Substitutions in a minibinder against PTS sugar transporter subunit IIA

The target is PTS sugar transporter subunit IIA from Aerophobetes bacterium.

Target sequence: MVRFSEILGKDCINLNLKSKKKKDTIRELVDLIYKAGKIKDPQKVEKELIEREKIGTTGIGGGIAVPHIMTKEISGTVMAFGRKKEGLDFDAIDGEPVKLIFLLIGPKGEEATHLRLLCRLSRFLHDTQFKKALTEAKREEDVIEAFKKKEEEEG

Starting binder: GKEEERKAFRLLINFIAELFIPKGASKEIKKKAEKQAEKIIKKILKEVSPKALLKALKKALKIIEEEEANKLLIRQTKKAIKKVEKEVKN

Folding the sequences together gives this model.
Amino acid sequence: MVRFSEILGKDCINLNLKSKKKKDTIRELVDLIYKAGKIKDPQKVEKELIEREKIGTTGIGGGIAVPHIMTKEISGTVMAFGRKKEGLDFDAIDGEPVKLIFLLIGPKGEEATHLRLLCRLSRFLHDTQFKKALTEAKREEDVIEAFKKKEEEEG
Amino acid sequence: GKEEERKAFRLLINFIAELFIPKGASKEIKKKAEKQAEKIIKKILKEVSPKALLKALKKALKIIEEEEANKLLIRQTKKAIKKVEKEVKN
Repeated sequence: MVRFSEILGKDCINLNLKSKKKKDTIRELVDLIYKAGKIKDPQKVEKELIEREKIGTTGIGGGIAVPHIMTKEISGTVMAFGRKKEGLDFDAIDGEPVKLIFLLIGPKGEEATHLRLLCRLSRFLHDTQFKKALTEAKREEDVIEAFKKKEEEEG
Repeated sequence: GKEEERKAFRLLINFIAELFIPKGASKEIKKKAEKQAEKIIKKILKEVSPKALLKALKKALKIIEEEEANKLLIRQTKKAIKKVEKEVKN
């Protein structure tokens, strides 16, 4: 029911991340959603994400990271997408650089929805054509269209 | 109670995403993910009862199966359920 193409706005997409390491990348993405008006306390959100990463990396392999938390800081799901074509050090479980980063923040109390979105995102990321579309996107709208196309194919 | 079940579910969600290992990952990477899942379950059991965690795991498994998540995550969730069922029994 909830769709990524409806959650992810072009103002929360950064196709040219500048950071080279995990903490700076998280800060860069948190600053993006702050500037887009999605959160009020970026320092607190950043701190929660970094503390979550200490439990276990969300660099899940295959050039992908999915930093995520559930927090009282928001009332609806917030998503951001970042890309660094050169790759960055996100301490991924397979030891490889990360190029595609998906930030997913859910409100406390909506745990089932948060899990569904994480599962669905994981499934999308196993589709090589979807990953290619994100890797080759030239504009933020291309990213949203890739999600929309994938969601239409799955029903 | 229900508050403990919600806490267990929230804790579980924070850790399940680490198990979204791509298809074709090496046996070594899959073993790292399995070890991480075991550590996560032990950590959660320090904060909630086995009974609360079992209910959270069963709820999570239903969602994971409905969303057709990867087979490794399904398998590990089922393993965790069996392990925690033994803890409830004791």

Every structure and every effect on binding described here is a computational prediction, not a measurement.

Candidate 1. The binder's alanine 17 goes to serine and glutamate 18 to isoleucine. Binding-wise, the variant is predicted to be improved. Ala17 only grazes the target's Ile60, whereas Ser17 hydrogen-bonds to the target's Arg52 and His68. Glu18 has no lasting partner, while Ile18 rests against the target's Gly56. A small hydroxyl plausibly suits the polar site, though either substitution could be responsible. Both are carried forward in the new incumbent.

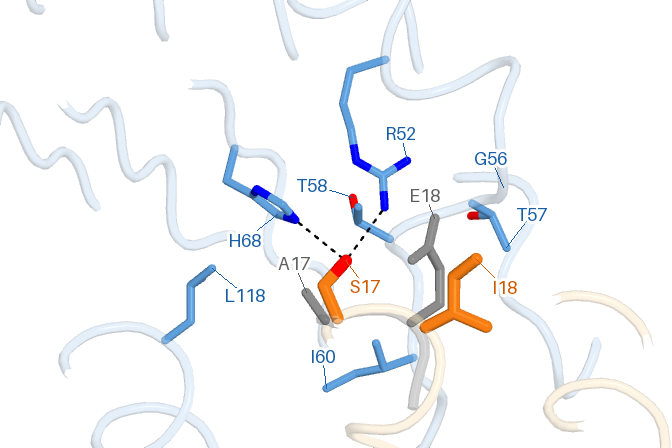
Alanine 17 to serine and glutamate 18 to isoleucine, with old side chains gray, new ones orange and target residues, including Arg52, Gly56 and His68, blue. Dashes in these pictures mark polar contacts in a single prediction; a bond that most other predictions lack is treated as absent in the text.

Candidate 2. Serine 17 goes to histidine, and phenylalanine 20 and lysine 32 both go to tryptophan. This variant is expected to bind more weakly than the incumbent. His17 keeps the hydrogen bonds to the target's Arg52 and His68 and adds one to the Thr57 backbone, but the binder's Ile18 leaves Gly56. Phe20 covers the target's Ile60, Leu118, Cys119 and Ser122, and Trp20 gives up Cys119. Trp32 simply takes over the lysine's contact with Ile93. The larger rings may crowd their sites.

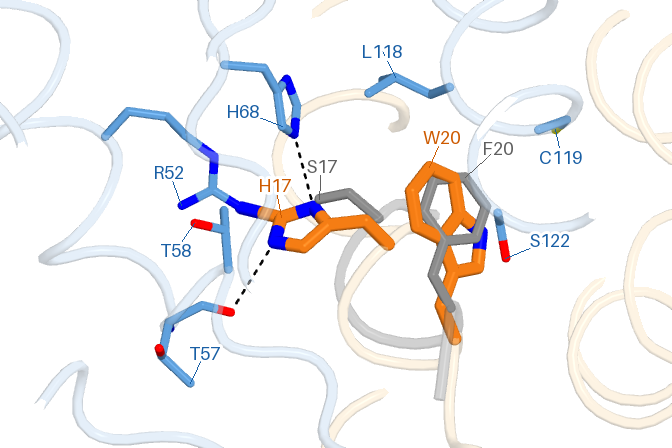
Phenylalanine 20 to tryptophan and serine 17 to histidine, with the target's Arg52, His68, Leu118 and Cys119.

Candidate 3. Following isoleucine 63 to leucine, glutamate 68 to leucine and alanine 69 to glycine, the modelled complex is far less stable. Leu63 still meets the target's Ala112 and Leu115 but loses Arg116, and Gly69 lacks the methyl group that touched Cys119. Binder position 68 only brushes Arg123 either way. The binder's Ile64 gains Leu115 and Cys119, suggesting that the end of the third helix shifts, perhaps helped by the flexible glycine.

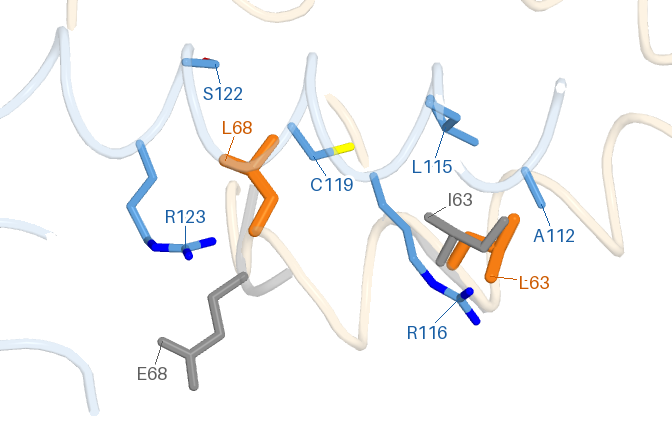
Isoleucine 63 to leucine and glutamate 68 to leucine, with the target's Leu115, Arg116 and Arg123.

Candidate 4. When isoleucine 13 to histidine and leucine 73 to glycine are put into the binder, predicted affinity falls. Ile13 lies against the target's Glu111, His114 and Leu115. His13 keeps these, reaches Met70 and Leu118, and hydrogen-bonds to the backbone of Glu111 and Leu115. However, the binder's Ser17 loses His68 and Ile18 loses Gly56, so the new contacts may come at the expense of better ones. Gly73 also drops a faint contact with the target's Cys119 and could loosen the fourth helix.

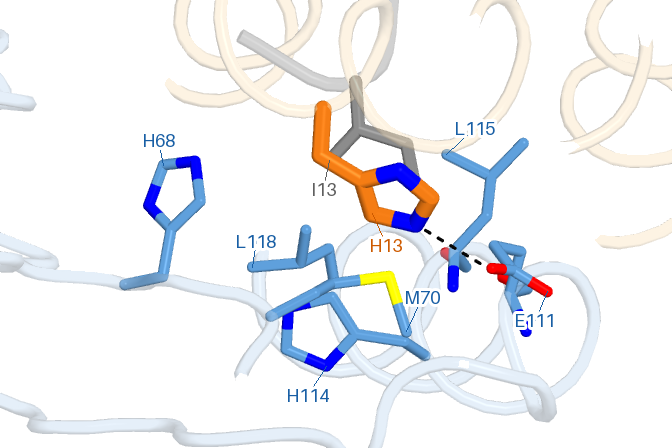
Isoleucine 13 to histidine, with the target's Met70, Glu111, His114 and Leu115.

Candidate 5. Arginine 10 goes to methionine, phenylalanine 20 to lysine and lysine 32 to asparagine. Predicted binding is severely impaired. Met10 stays beside the target's Met70 and Lys108 but cannot form the arginine's salt bridge with Glu111. Lys20 hydrogen-bonds to the target's Leu118 backbone, yet gives up the ring's nonpolar contact with Ile60 and Leu118. Asn32 no longer reaches Ile93. Losing an ion pair while placing a charge on a greasy patch is a likely explanation.

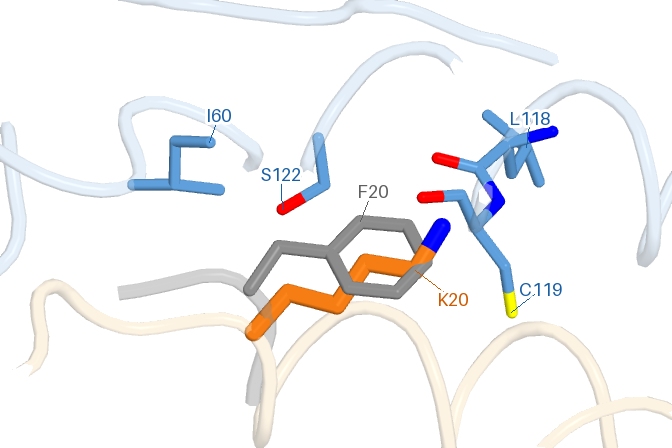
Phenylalanine 20 to lysine, with the target's Ile60, Leu118, Cys119 and Ser122.

Candidate 6. With phenylalanine 9 to tryptophan and isoleucine 29 to methionine, the variant is expected to show weaker binding than the incumbent. Trp9 meets the same target residues as the phenylalanine, namely Glu111, Ala112 and Leu115. Met29 likewise keeps Ile93 and Asp94. The contacts do not explain the decline.

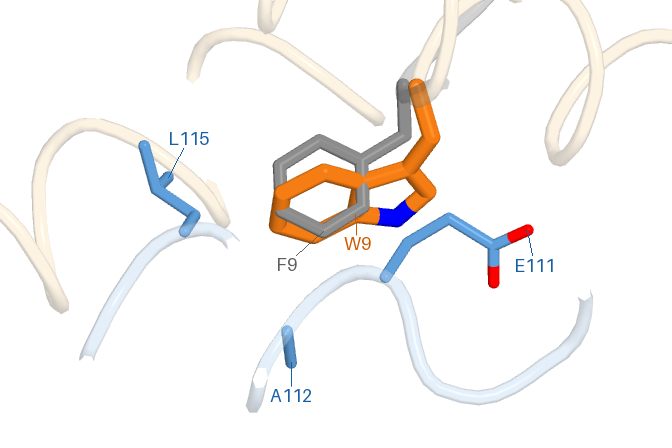
Phenylalanine 9 to tryptophan, with the target's Glu111, Ala112 and Leu115.

Candidate 7. Following isoleucine 21 to arginine and glutamate 66 to tryptophan, the complex is computed to be less stable. Arg21 preserves the backbone hydrogen bond to the target's His126 and adds contact with Ile93. Glu66 forms a salt bridge with the target's Arg116, whereas Trp66 finds no regular partner. Removing an acid opposite this arginine-rich helix seems the likelier cost, though the two substitutions are not separated.

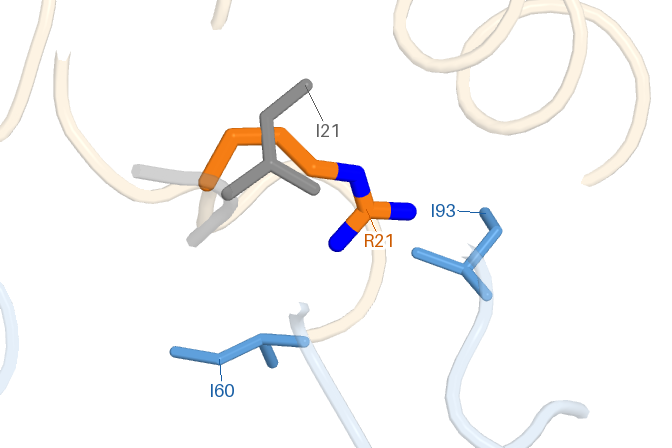
Isoleucine 21 to arginine, with the target's Ile60 and Ile93.

Candidate 8. When phenylalanine 20 to methionine and isoleucine 21 to proline enter the binder, predicted affinity roughly holds. Met20 loses the target's Ile60 but still covers Leu118, Cys119 and Ser122, so a flexible nonpolar chain can apparently stand in for the ring. Pro21 retains the hydrogen bond to His126, which needs only the binder's backbone. Neither substitution is carried forward.

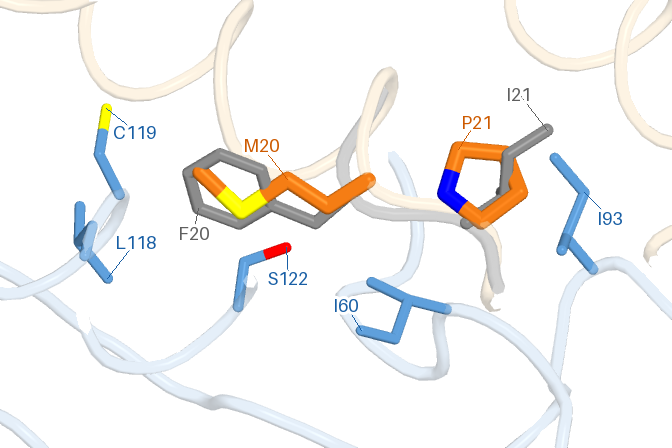
Phenylalanine 20 to methionine and isoleucine 21 to proline, with the target's Ile60, Ile93, Leu118 and Cys119.

Candidate 9. Arginine 10 goes to asparagine and serine 17 to tyrosine. Binding-wise, the variant is predicted to be impaired. The short, neutral Asn10 keeps only the target's Met70 and loses the Glu111 salt bridge. Tyr17 forfeits the hydrogen bonds to Arg52 and His68 and merely skims Thr57, Ile60 and Ile93. Its hydroxyl probably sits too far from the backbone to do the serine's job.

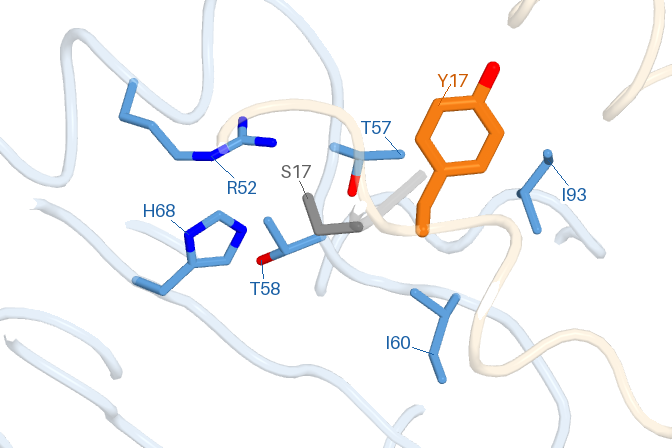
Serine 17 to tyrosine, with the target's Arg52, Thr57, Ile60 and His68.

Candidate 10. The variant carrying isoleucine 21 to valine, alanine 60 to tyrosine and isoleucine 64 to methionine is expected to bind more weakly than the incumbent. Val21 loses the backbone hydrogen bond to the target's His126. Tyr60 leans on Leu115, which the alanine hardly reaches, and Met64 stays at the fringe of Cys119. Elsewhere the binder's Ile18 loses Gly56 and Phe20 loses Cys119, so the added bulk may disturb the overall fit.

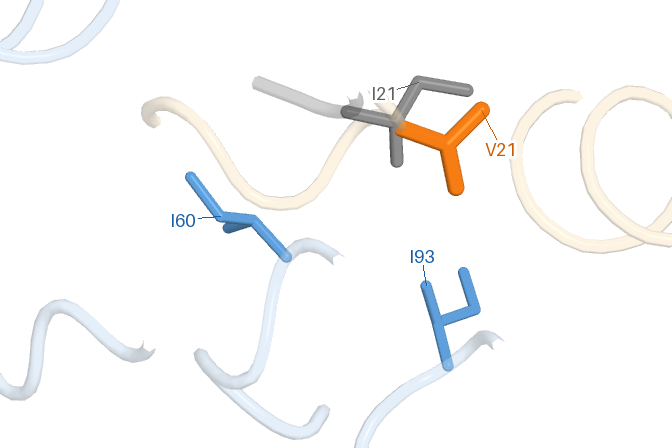
Isoleucine 21 to valine, with the target's Ile60 and Ile93.

Candidate 11. Following arginine 10 to glycine, isoleucine 29 to lysine and alanine 60 to leucine, the modelled complex is much less stable. Gly10 gives up the target's Met70 and Lys108 along with the Glu111 salt bridge, and glycine tends to weaken a helix. Lys29 stays against the target's Ile93 and Asp94, although the binder's Lys32 slips off Ile93. Leu60 gains Leu115. The lost salt bridge is a recurring suspect, shared with candidates 5 and 9.

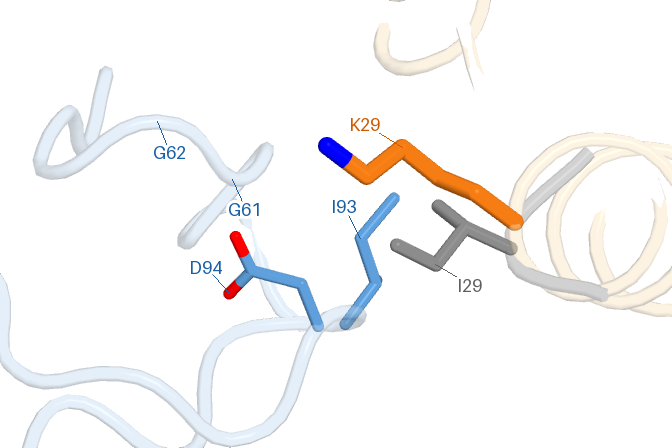
Isoleucine 29 to lysine, with the target's Ile93 and Asp94.

Candidate 12. When arginine 6 to glutamate, lysine 32 to aspartate and glutamate 38 to serine are put into the binder, computed affinity stays about level. Arg6 lies against the target's Glu111, and Glu6 puts a like charge near it. Asp32 keeps only a trace of the contact with Ile93, and binder position 38 is off the interface either way. The contacts of Arg6 and Lys32 therefore look dispensable. The incumbent stays.

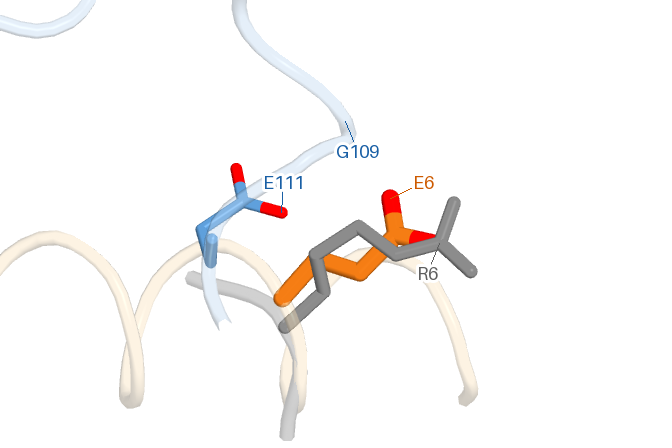
Arginine 6 to glutamate, with the target's Gly109 and Glu111.

Candidate 13. Isoleucine 21 goes to tryptophan, lysine 32 to leucine and glutamate 67 to aspartate. Predicted binding is impaired. Trp21 keeps the backbone bond to the target's His126, and Leu32 keeps Ile93. Glu67 touches Cys119 and forms salt bridges with the target's Arg116, Arg120 and Arg123, but Asp67 engages only Arg123. With the charge conserved and the chain a carbon shorter, reach appears to matter here.

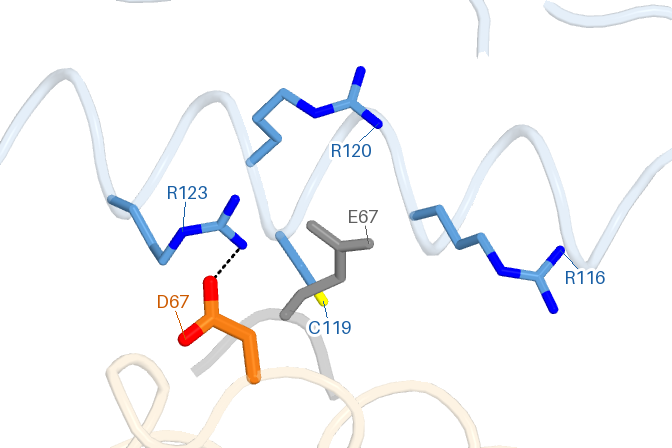
Glutamate 67 to aspartate, with the target's Arg116, Cys119, Arg120 and Arg123.

Candidate 14. With arginine 6 to alanine, lysine 23 to proline and glycine 24 to serine, the variant is expected to show stronger binding than the incumbent. Ala6 all but leaves the target's Glu111, and Ser24 stays as unengaged as the glycine. Pro23 trades the lysine's backbone hydrogen bond to the target's His126 for a snug contact with that residue, while the binder's Phe20 gains a backbone bond to it. Adding proline and removing glycine may stiffen this loop favorably, but no substitution is isolated. All three pass into the new incumbent.

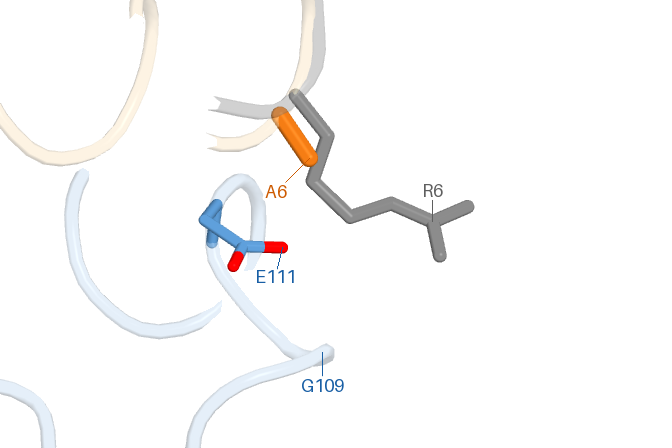
Arginine 6 to alanine, with the target's Gly109 and Glu111.

Candidate 15. Following phenylalanine 9 to histidine, phenylalanine 20 to asparagine and glutamate 67 to tryptophan, the complex is predicted to be less stable. His9 loses the target's Leu115. Asn20 hydrogen-bonds to Ser122 but abandons Ile60, Leu118 and Cys119. Trp67 lies along Arg120 and Arg123 without any of the glutamate's salt bridges. Polar groups now face nonpolar surface and a neutral ring faces the arginines, and any of these mismatches could contribute.

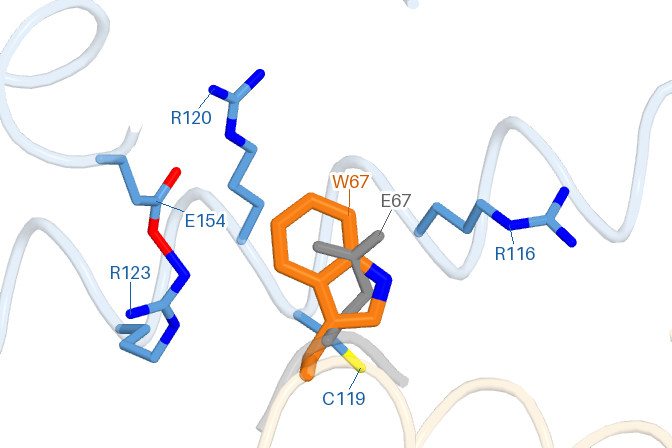
Glutamate 67 to tryptophan, with the target's Arg116, Arg120 and Arg123.

Candidate 16. When isoleucine 21 to valine, glutamate 28 to lysine and glutamate 68 to glycine go into the binder, predicted affinity is essentially unchanged. Val21 settles against the target's Ile93, which Ile21 only grazes in this incumbent. Binder position 28 remains away from the target, and position 68 remains at the edge of Arg123. These side chains seem peripheral, and the substitutions are not kept.

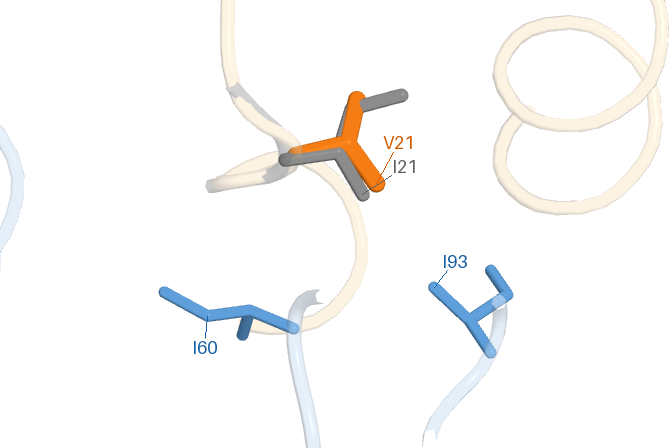
Isoleucine 21 to valine, with the target's Ile60 and Ile93.

The best design overall is candidate 14, which differs from the start by Ala6, Ser17, Ile18, Pro23 and Ser24. Its predicted binding is far better than the starting binder's, and its interface is modelled with confidence.

Final binder: GKEEEAKAFRLLINFISILFIPPSASKEIKKKAEKQAEKIIKKILKEVSPKALLKALKKALKIIEEEEANKLLIRQTKKAIKKVEKEVKN

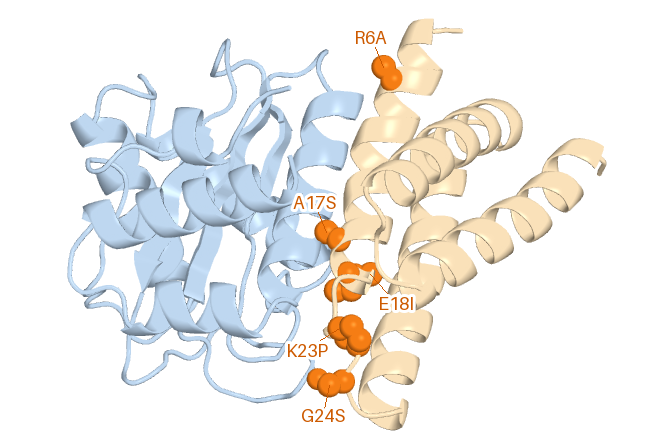
The whole final complex, with the target pale blue, the binder pale orange and side chains that differ from the start as orange spheres.

Since substitutions always come in groups, preferences at single positions are inferences. The predictions favor nonpolar side chains along the target helix bearing Leu115, Leu118 and Cys119: the binder's Phe9, Ile13 and Ile63 around Leu115, and phenylalanine or methionine at 20. They favor complementary charges at the edges, with Arg10 facing the target's Glu111, Glu66 facing Arg116, and the full length of Glu67 spanning Arg116, Arg120 and Arg123. They also favor a small hydrogen-bonding serine at 17 for the target's Arg52 and His68, isoleucine at 18 over Gly56, and a loop with Pro23 and Ser24 near His126. Binder positions 6, 28, 32, 38 and 68 appear to tolerate some change.

The predictions argue against removing those salt bridges, putting polar residues at 9, 13 or 20, and introducing bulkier side chains at 9, 17, 20 or 60. Extra contacts alone do not make a better candidate, particularly when they displace the ones already there.